# Antibody Fv variants against ribosomal protein uL11

The starting design was an antibody Fv directed at large ribosomal subunit protein uL11 from Ruegeria sp., and it had no well-defined position on that target. All structures and binding outcomes described here came from computation rather than measurement.

Target sequence: MAKKLVGSMKLQVPAGQANPSPPVGPALGQRGINIMEFCKAFNAKTADMEPGAPCPTVITYYQDKSFTMDIKTPPASYYLKKAAKIKSGANNPSRETAGTVTAAQVKEIAEAKMKDLNANDIEAAMQIILGSARSMGIEVK

Starting design: VH: QVQLVQSGAEVKKPGASVKVSCKAFGYISRDLNMHWVRQAPGQGLEWVGWINPDFGNTNYAQKFQGRVTMTRDTSISTAYMELSRLRSDDTAVYYCARRLSYDGGFAIWGQGTMVTVSS VL: DIQMTQSPSSVSASVGDRVTIACRASESIYKFFNWYQQRPGKAPQLLIYAADTLESGVPSRFSGSGSGTDFTLTINSLQPEDFATYYCQQRLTPPVTFGGGTKLEIK

Binder residues carry the prefix H: for the heavy chain or L: for the light chain, and target residues have no prefix. Numbering is sequential along each chain and follows no antibody scheme.

## The heavy-chain loops

The first variant combined H:D54L with H:Y102I and was expected to be a stronger binder than the start. The Fv now took a defined position, with H:Leu54 in CDR-H2 against Tyr79 and Glu108, and H:Ile102 in CDR-H3 against Lys45 and Ile71. Leucine plausibly suited an aromatic and an acidic neighbour better than the negatively charged aspartate had, although the two substitutions were not separated. Both were carried forward in the running best.

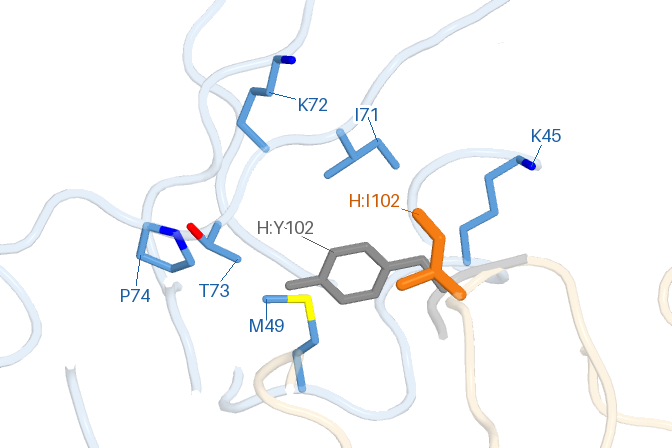
H:Y102I near Lys45, Met49 and Ile71, with the old side chain in gray, the new one in orange and target residues in blue. These views use one predicted model apiece and draw its polar contacts as dashes; some don't hold up in repeat predictions, and the text doesn't count them.

H:L32I, in CDR-H1, left predicted affinity about the same and was not retained. Leucine had only grazed Asp48 and Met49, whereas isoleucine rested against Asp48. That closer fit may have been offset by the loss of a backbone hydrogen bond between H:Asn33 and Asp48, and of the contact between H:Trp50 and Ala47.

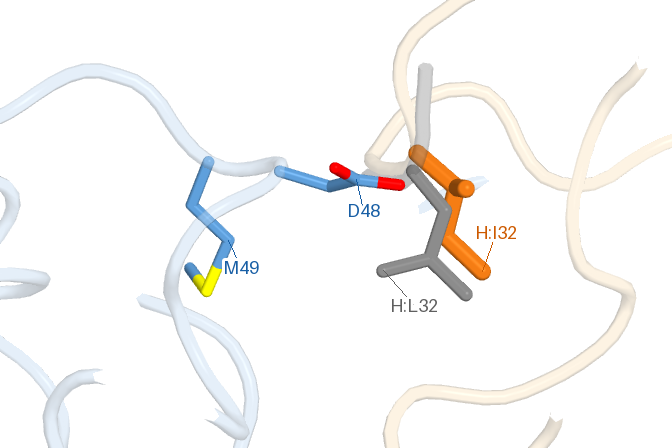
H:L32I beside target Asp48 and Met49.

For H:F55E together with H:R99Q, the predicted effect was strongly negative. H:Phe55 had lain against Glu50, Tyr78, Tyr79 and Lys82, and H:Arg99 had formed a salt bridge with Asp48, but the variant could not be placed reliably. Either an acid near Glu50 in place of the ring or the missing charge at Asp48 could have been responsible.

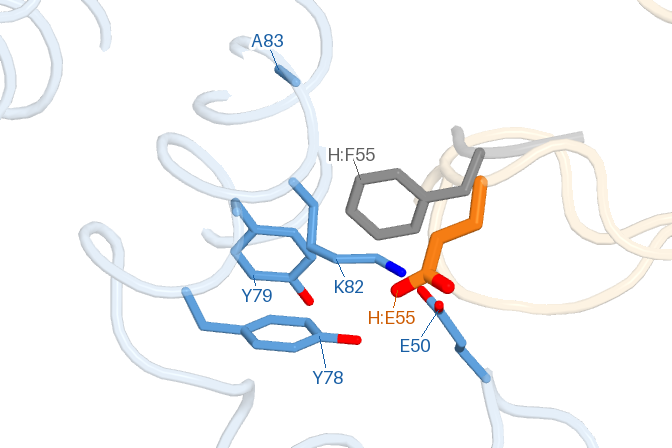
H:F55E among Glu50, Tyr78, Tyr79 and Lys82, with the variant superimposed on the earlier design's pose.

## Around Lys45 and Asp48

With H:R99K, expected affinity was essentially unchanged, and the running best kept its arginine. Lysine preserved both the packing and the salt bridge with Asp48, suggesting that either long, positive side chain could serve this target loop. Elsewhere, H:Asn57 gained a hydrogen bond to Glu50 and H:Trp50 lost touch with Ala47.

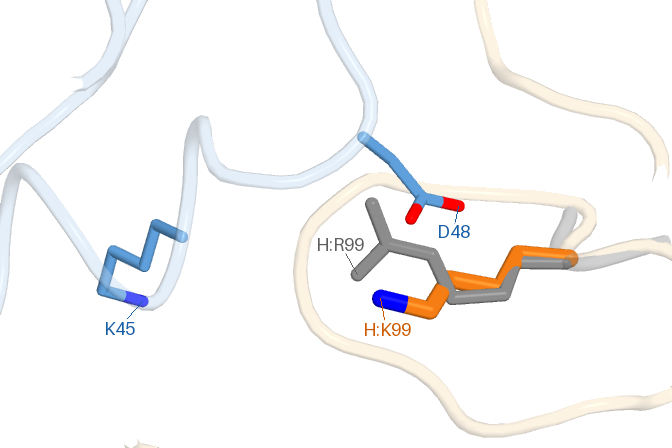
H:R99K beside target Lys45 and Asp48.

The pair H:H35Y and H:R99Y was expected to reduce affinity sharply. Both original residues had engaged Asp48, the histidine by a hydrogen bond and the arginine by a salt bridge, and no dependable pose remained after their replacement. Two bulky, neutral rings probably crowded the aspartate while leaving its charge unpaired.

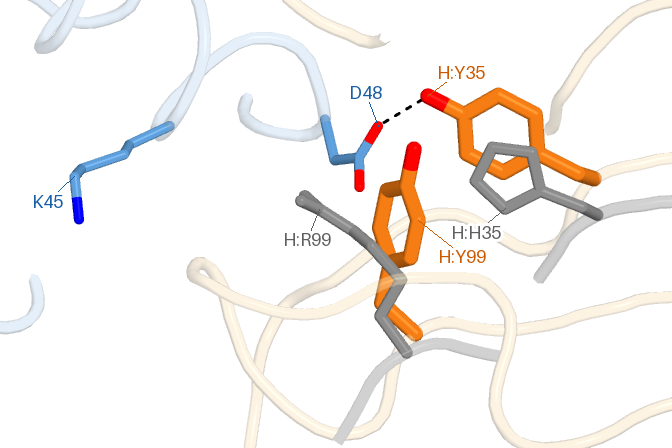
H:R99Y and H:H35Y with target Lys45 and Asp48.

Combining H:R30Y with H:I102E had a neutral predicted effect, and neither was kept. H:Arg30 had skimmed Ala112, and the tyrosine met Glu111 just as lightly. H:Glu102 maintained the isoleucine's contacts with Lys45 and Ile71 and added a salt bridge to Lys115. The cost of partly burying a charge may have cancelled that gain, but the contacts alone did not explain the result.

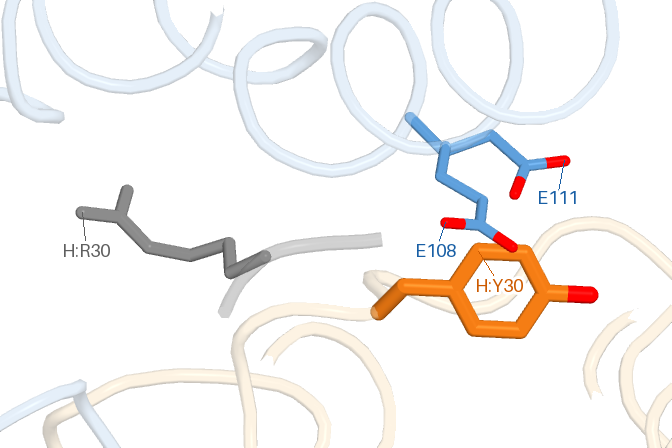
H:R30Y near Glu108 and Glu111, with the earlier binder superimposed on the new pose.

H:R99H alone was expected to give a much weaker binder. The salt bridge to Asp48 disappeared along with any settled placement of the Fv. Histidine is shorter than arginine or lysine and mostly uncharged at neutral pH, which probably explained why it could not stand in for them.

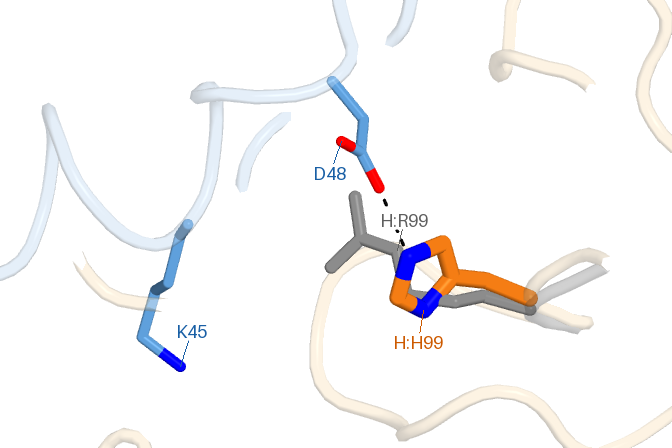
H:R99H next to target Lys45 and Asp48.

In CDR-L3, L:R91L had a large negative predicted effect. The arginine had donated a hydrogen bond to the backbone of Ala44, in a target helix, and the leucine variant found no reliable pose. A hydrocarbon side chain cannot make that bond, so the arginine may have served as a polar anchor for the light chain.

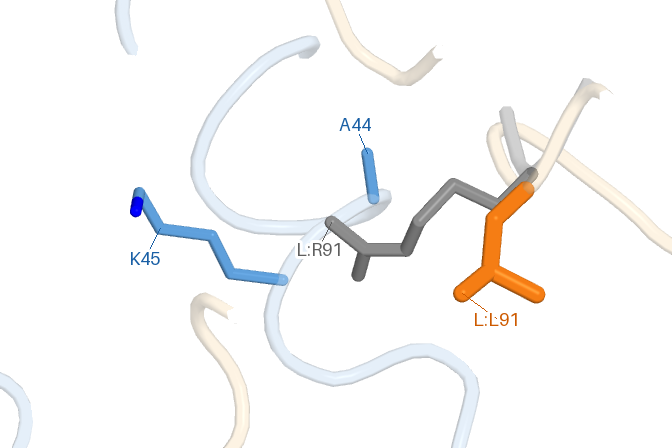
L:R91L beside target Ala44 and Lys45.

Introducing H:N33A with H:R99I was expected to reduce affinity greatly. H:Asn33 had held Asp48 through backbone and side-chain hydrogen bonds, alongside the salt bridge from H:Arg99. With nonpolar side chains at both positions the complex became uncertain, presumably because Asp48 lacked partners, although the share of each substitution was unknown.

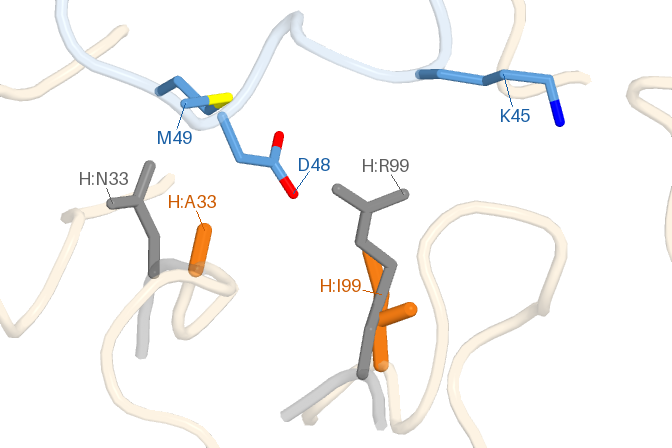
H:N33A and H:R99I around target Lys45, Asp48 and Met49.

The predicted effect of H:R99T was also strongly negative, and no clear binding position emerged. Threonine can form hydrogen bonds, but it lacks the reach and charge that arginine had brought to Asp48. Polarity alone appeared insufficient here.

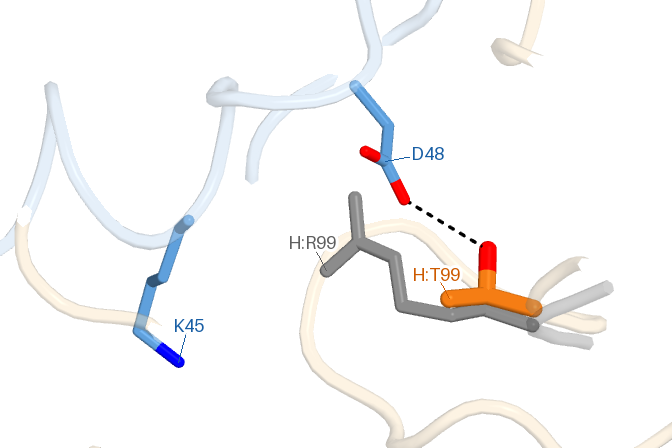
H:R99T with target Lys45 and Asp48.

## The loop from Ala47 to Pro51

H:N57T, in CDR-H2, was expected to enhance affinity greatly. Asparagine had made only marginal contact with Glu50, whereas threonine formed a hydrogen bond to it. H:Trp50 shifted from Ala47 to Pro51, H:Ile102 reached Met49, and L:Leu92 replaced L:Tyr30 against Lys40. Since a hydrogen bond to Glu50 had also appeared in the neutral H:R99K variant, the benefit probably involved better seating of the whole loop against the compact, branched threonine. This variant became the running best.

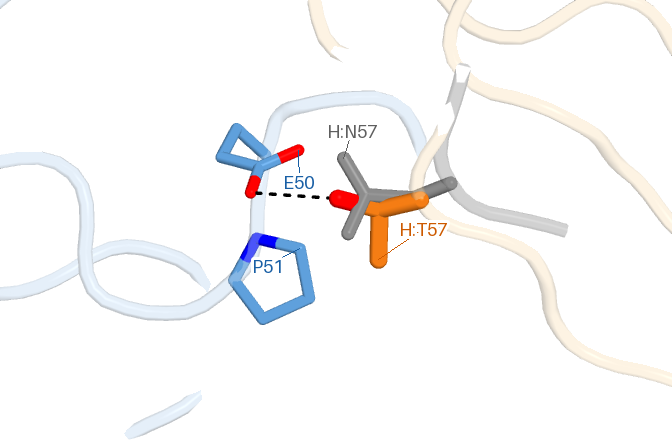
H:N57T beside target Glu50 and Pro51.

A variant carrying H:D31W and H:N33Y was expected to be a far weaker binder. H:Asp31 had contacted Tyr79 and Ala112, and H:Asn33 had hydrogen-bonded to the backbone of Ala47 and Asp48. The Fv no longer docked in a defined way, possibly because the large aromatic side chains prevented the close approach that those bonds required.

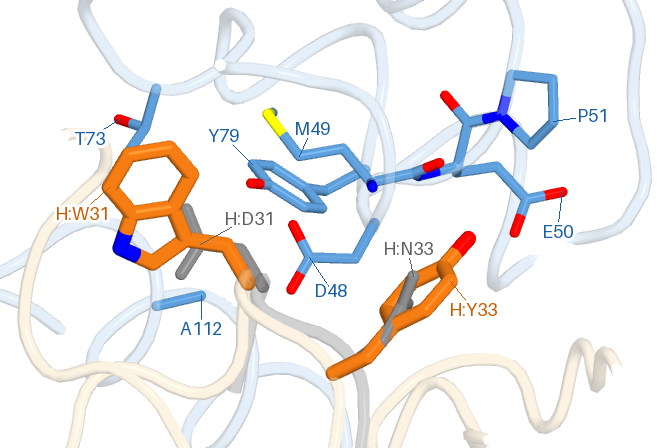
H:N33Y and H:D31W with target Asp48, Met49, Tyr79 and Ala112.

## The helix from Lys40 to Lys45

H:D103P with L:L92Y had a strongly negative predicted effect. H:Asp103 had formed a salt bridge with Lys45, while proline made no consistent contact with the target. L:Tyr92 lay against Ala44 instead of the leucine's partner, Lys40, and H:Arg99 lost its packing on Asp48. Removing a charge pair and constraining CDR-H3 offered a likely explanation, but the tyrosine could also have contributed.

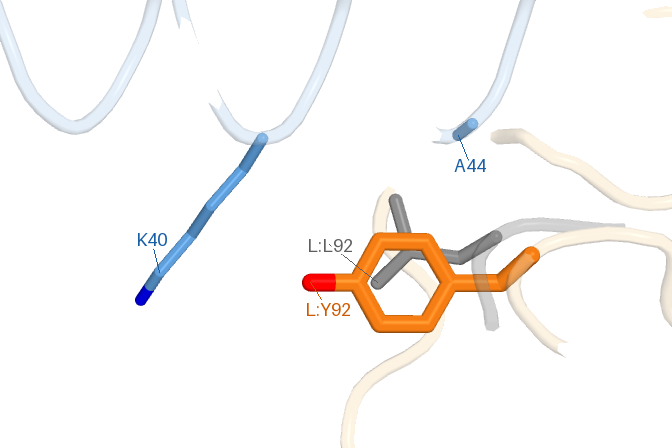
L:L92Y near target Lys40 and Ala44.

Together, H:I102V and L:F32L were expected to reduce affinity. The shorter valine still touched Lys45 and Ile71 but no longer reached Met49, and H:Trp50 slipped from Pro51 back to Ala47. L:Leu32 kept the phenylalanine's partners, Ala41, Ala44 and Lys45. The two smaller side chains may have filled the interface less completely.

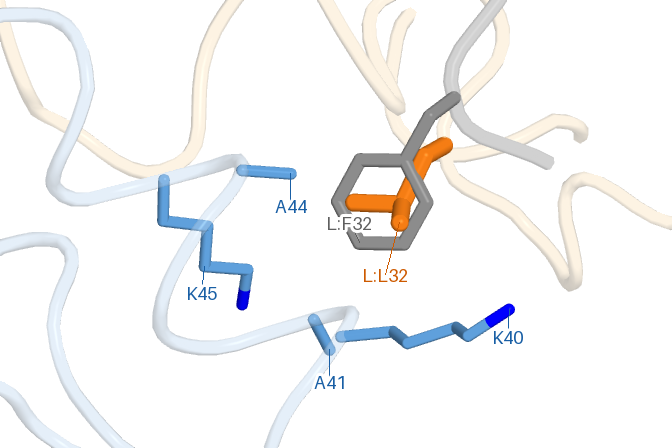
L:F32L against target Lys40, Ala41, Ala44 and Lys45.

## The central loop and the surface around Tyr79

For H:D31P combined with H:I102Y, the predicted effect was positive. H:Pro31 settled against Met49 and Thr73, whereas the aspartate had faced Tyr79 and Ala112. H:Tyr102, a return to the starting residue, kept the isoleucine's contacts with Lys45, Met49 and Ile71, and H:Leu54 gained contacts with Gln105 and Ile109. Proline may have stiffened CDR-H1 and offered Met49 a nonpolar surface, but neither substitution could be credited alone. Both entered the running best.

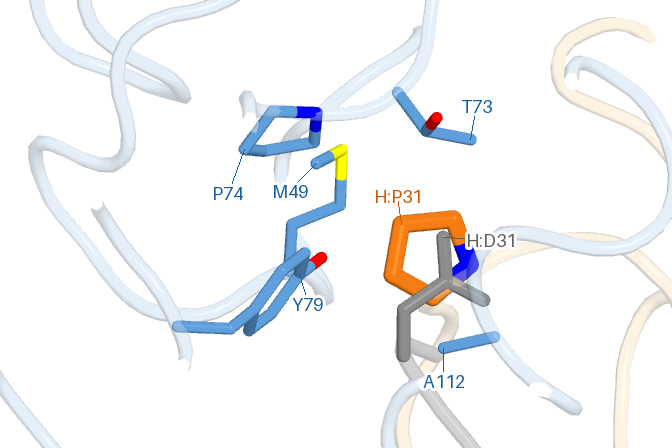
H:D31P among target Met49, Thr73, Pro74, Tyr79 and Ala112.

H:I28T with H:R99D was expected to produce a much weaker binder. H:Ile28 had only brushed Glu111 and Ala112, while H:Arg99 had paired with Asp48 and hydrogen-bonded to the backbone of Lys45. The variant lacked a trustworthy pose. Repulsion between the new aspartate and Asp48 was a plausible cause, consistent with the single substitutions at this position.

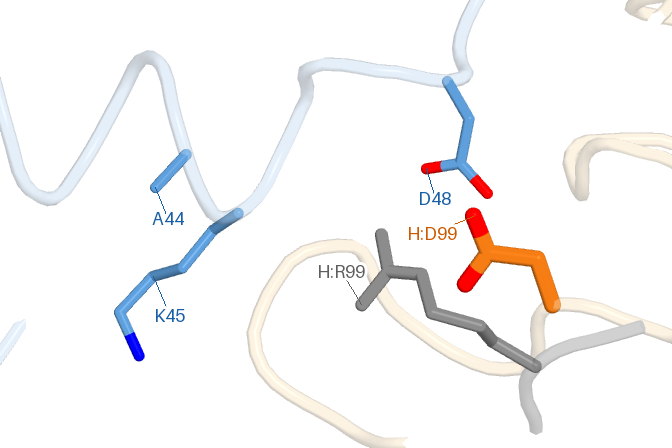
H:R99D near Ala44, Lys45 and Asp48, with the variant superimposed on the earlier design's pose.

H:F55I was expected to reduce affinity and was not carried forward. Isoleucine retained contact with Glu50, Tyr79 and Lys82 but exchanged Ala83 for Tyr78. Nearby, H:Leu54 lost Gln105 and H:Thr57 lost Pro51, although the framework residue H:Thr74 gained contact with Gln105 and a hydrogen bond to Glu108. The flat ring probably fitted this helical surface better than a branched aliphatic chain.

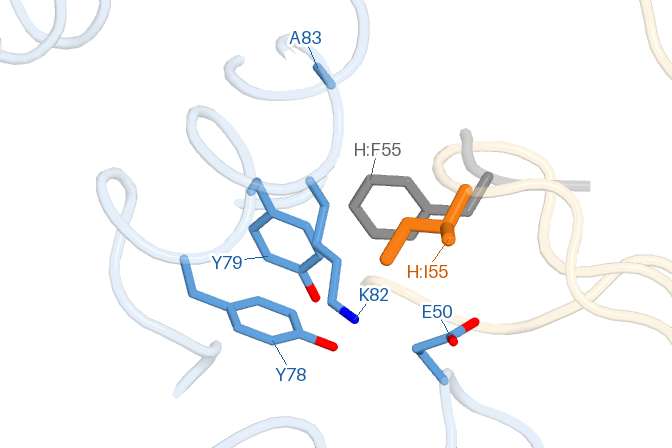
H:F55I among target Glu50, Tyr78, Tyr79, Lys82 and Ala83.

## The interface as a whole

The best design overall was the variant that introduced H:D31P and restored H:Tyr102. It differed from the start by H:D31P, H:D54L and H:N57T, had a confidently modelled interface, and was expected to be a far stronger binder.

Final design: VH: QVQLVQSGAEVKKPGASVKVSCKAFGYISRPLNMHWVRQAPGQGLEWVGWINPLFGTTNYAQKFQGRVTMTRDTSISTAYMELSRLRSDDTAVYYCARRLSYDGGFAIWGQGTMVTVSS VL: DIQMTQSPSSVSASVGDRVTIACRASESIYKFFNWYQQRPGKAPQLLIYAADTLESGVPSRFSGSGSGTDFTLTINSLQPEDFATYYCQQRLTPPVTFGGGTKLEIK

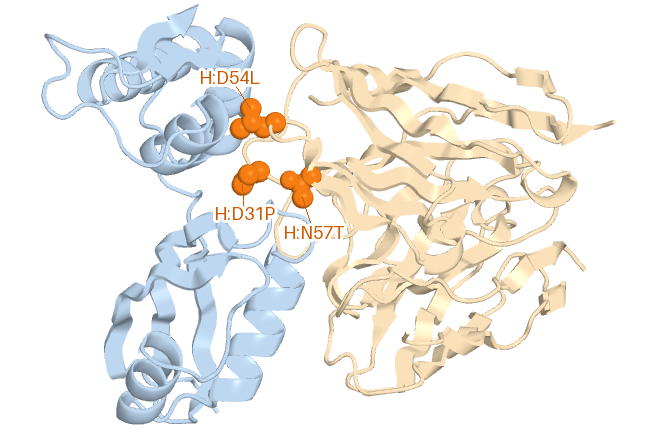
The final complex, with the target in pale blue, the binder in pale orange and side chains that differ from the start as orange spheres.

The predictions favored a binder centred on target Asp48, with a long, positive side chain at H:99, either arginine or lysine, and hydrogen bonds from H:Asn33 and H:His35. Further polar contacts flanked that centre: H:Thr57 at Glu50, H:Asp103 at Lys45 and L:Arg91 at the backbone of Ala44. Around Tyr79, the preferred side chains were hydrophobic, with leucine at H:54 and an aromatic ring at H:55. Met49 was covered by H:Pro31 and a large residue at H:102, although the evidence for those two positions, as for H:54, came only from paired substitutions.

The predictions argued against neutral or acidic residues at H:99, leucine at L:91 and removal of the ring at H:55. Paired variants also cautioned against bulky aromatics at H:33 or H:35, proline at H:103, and shrinking H:102 and L:32 together.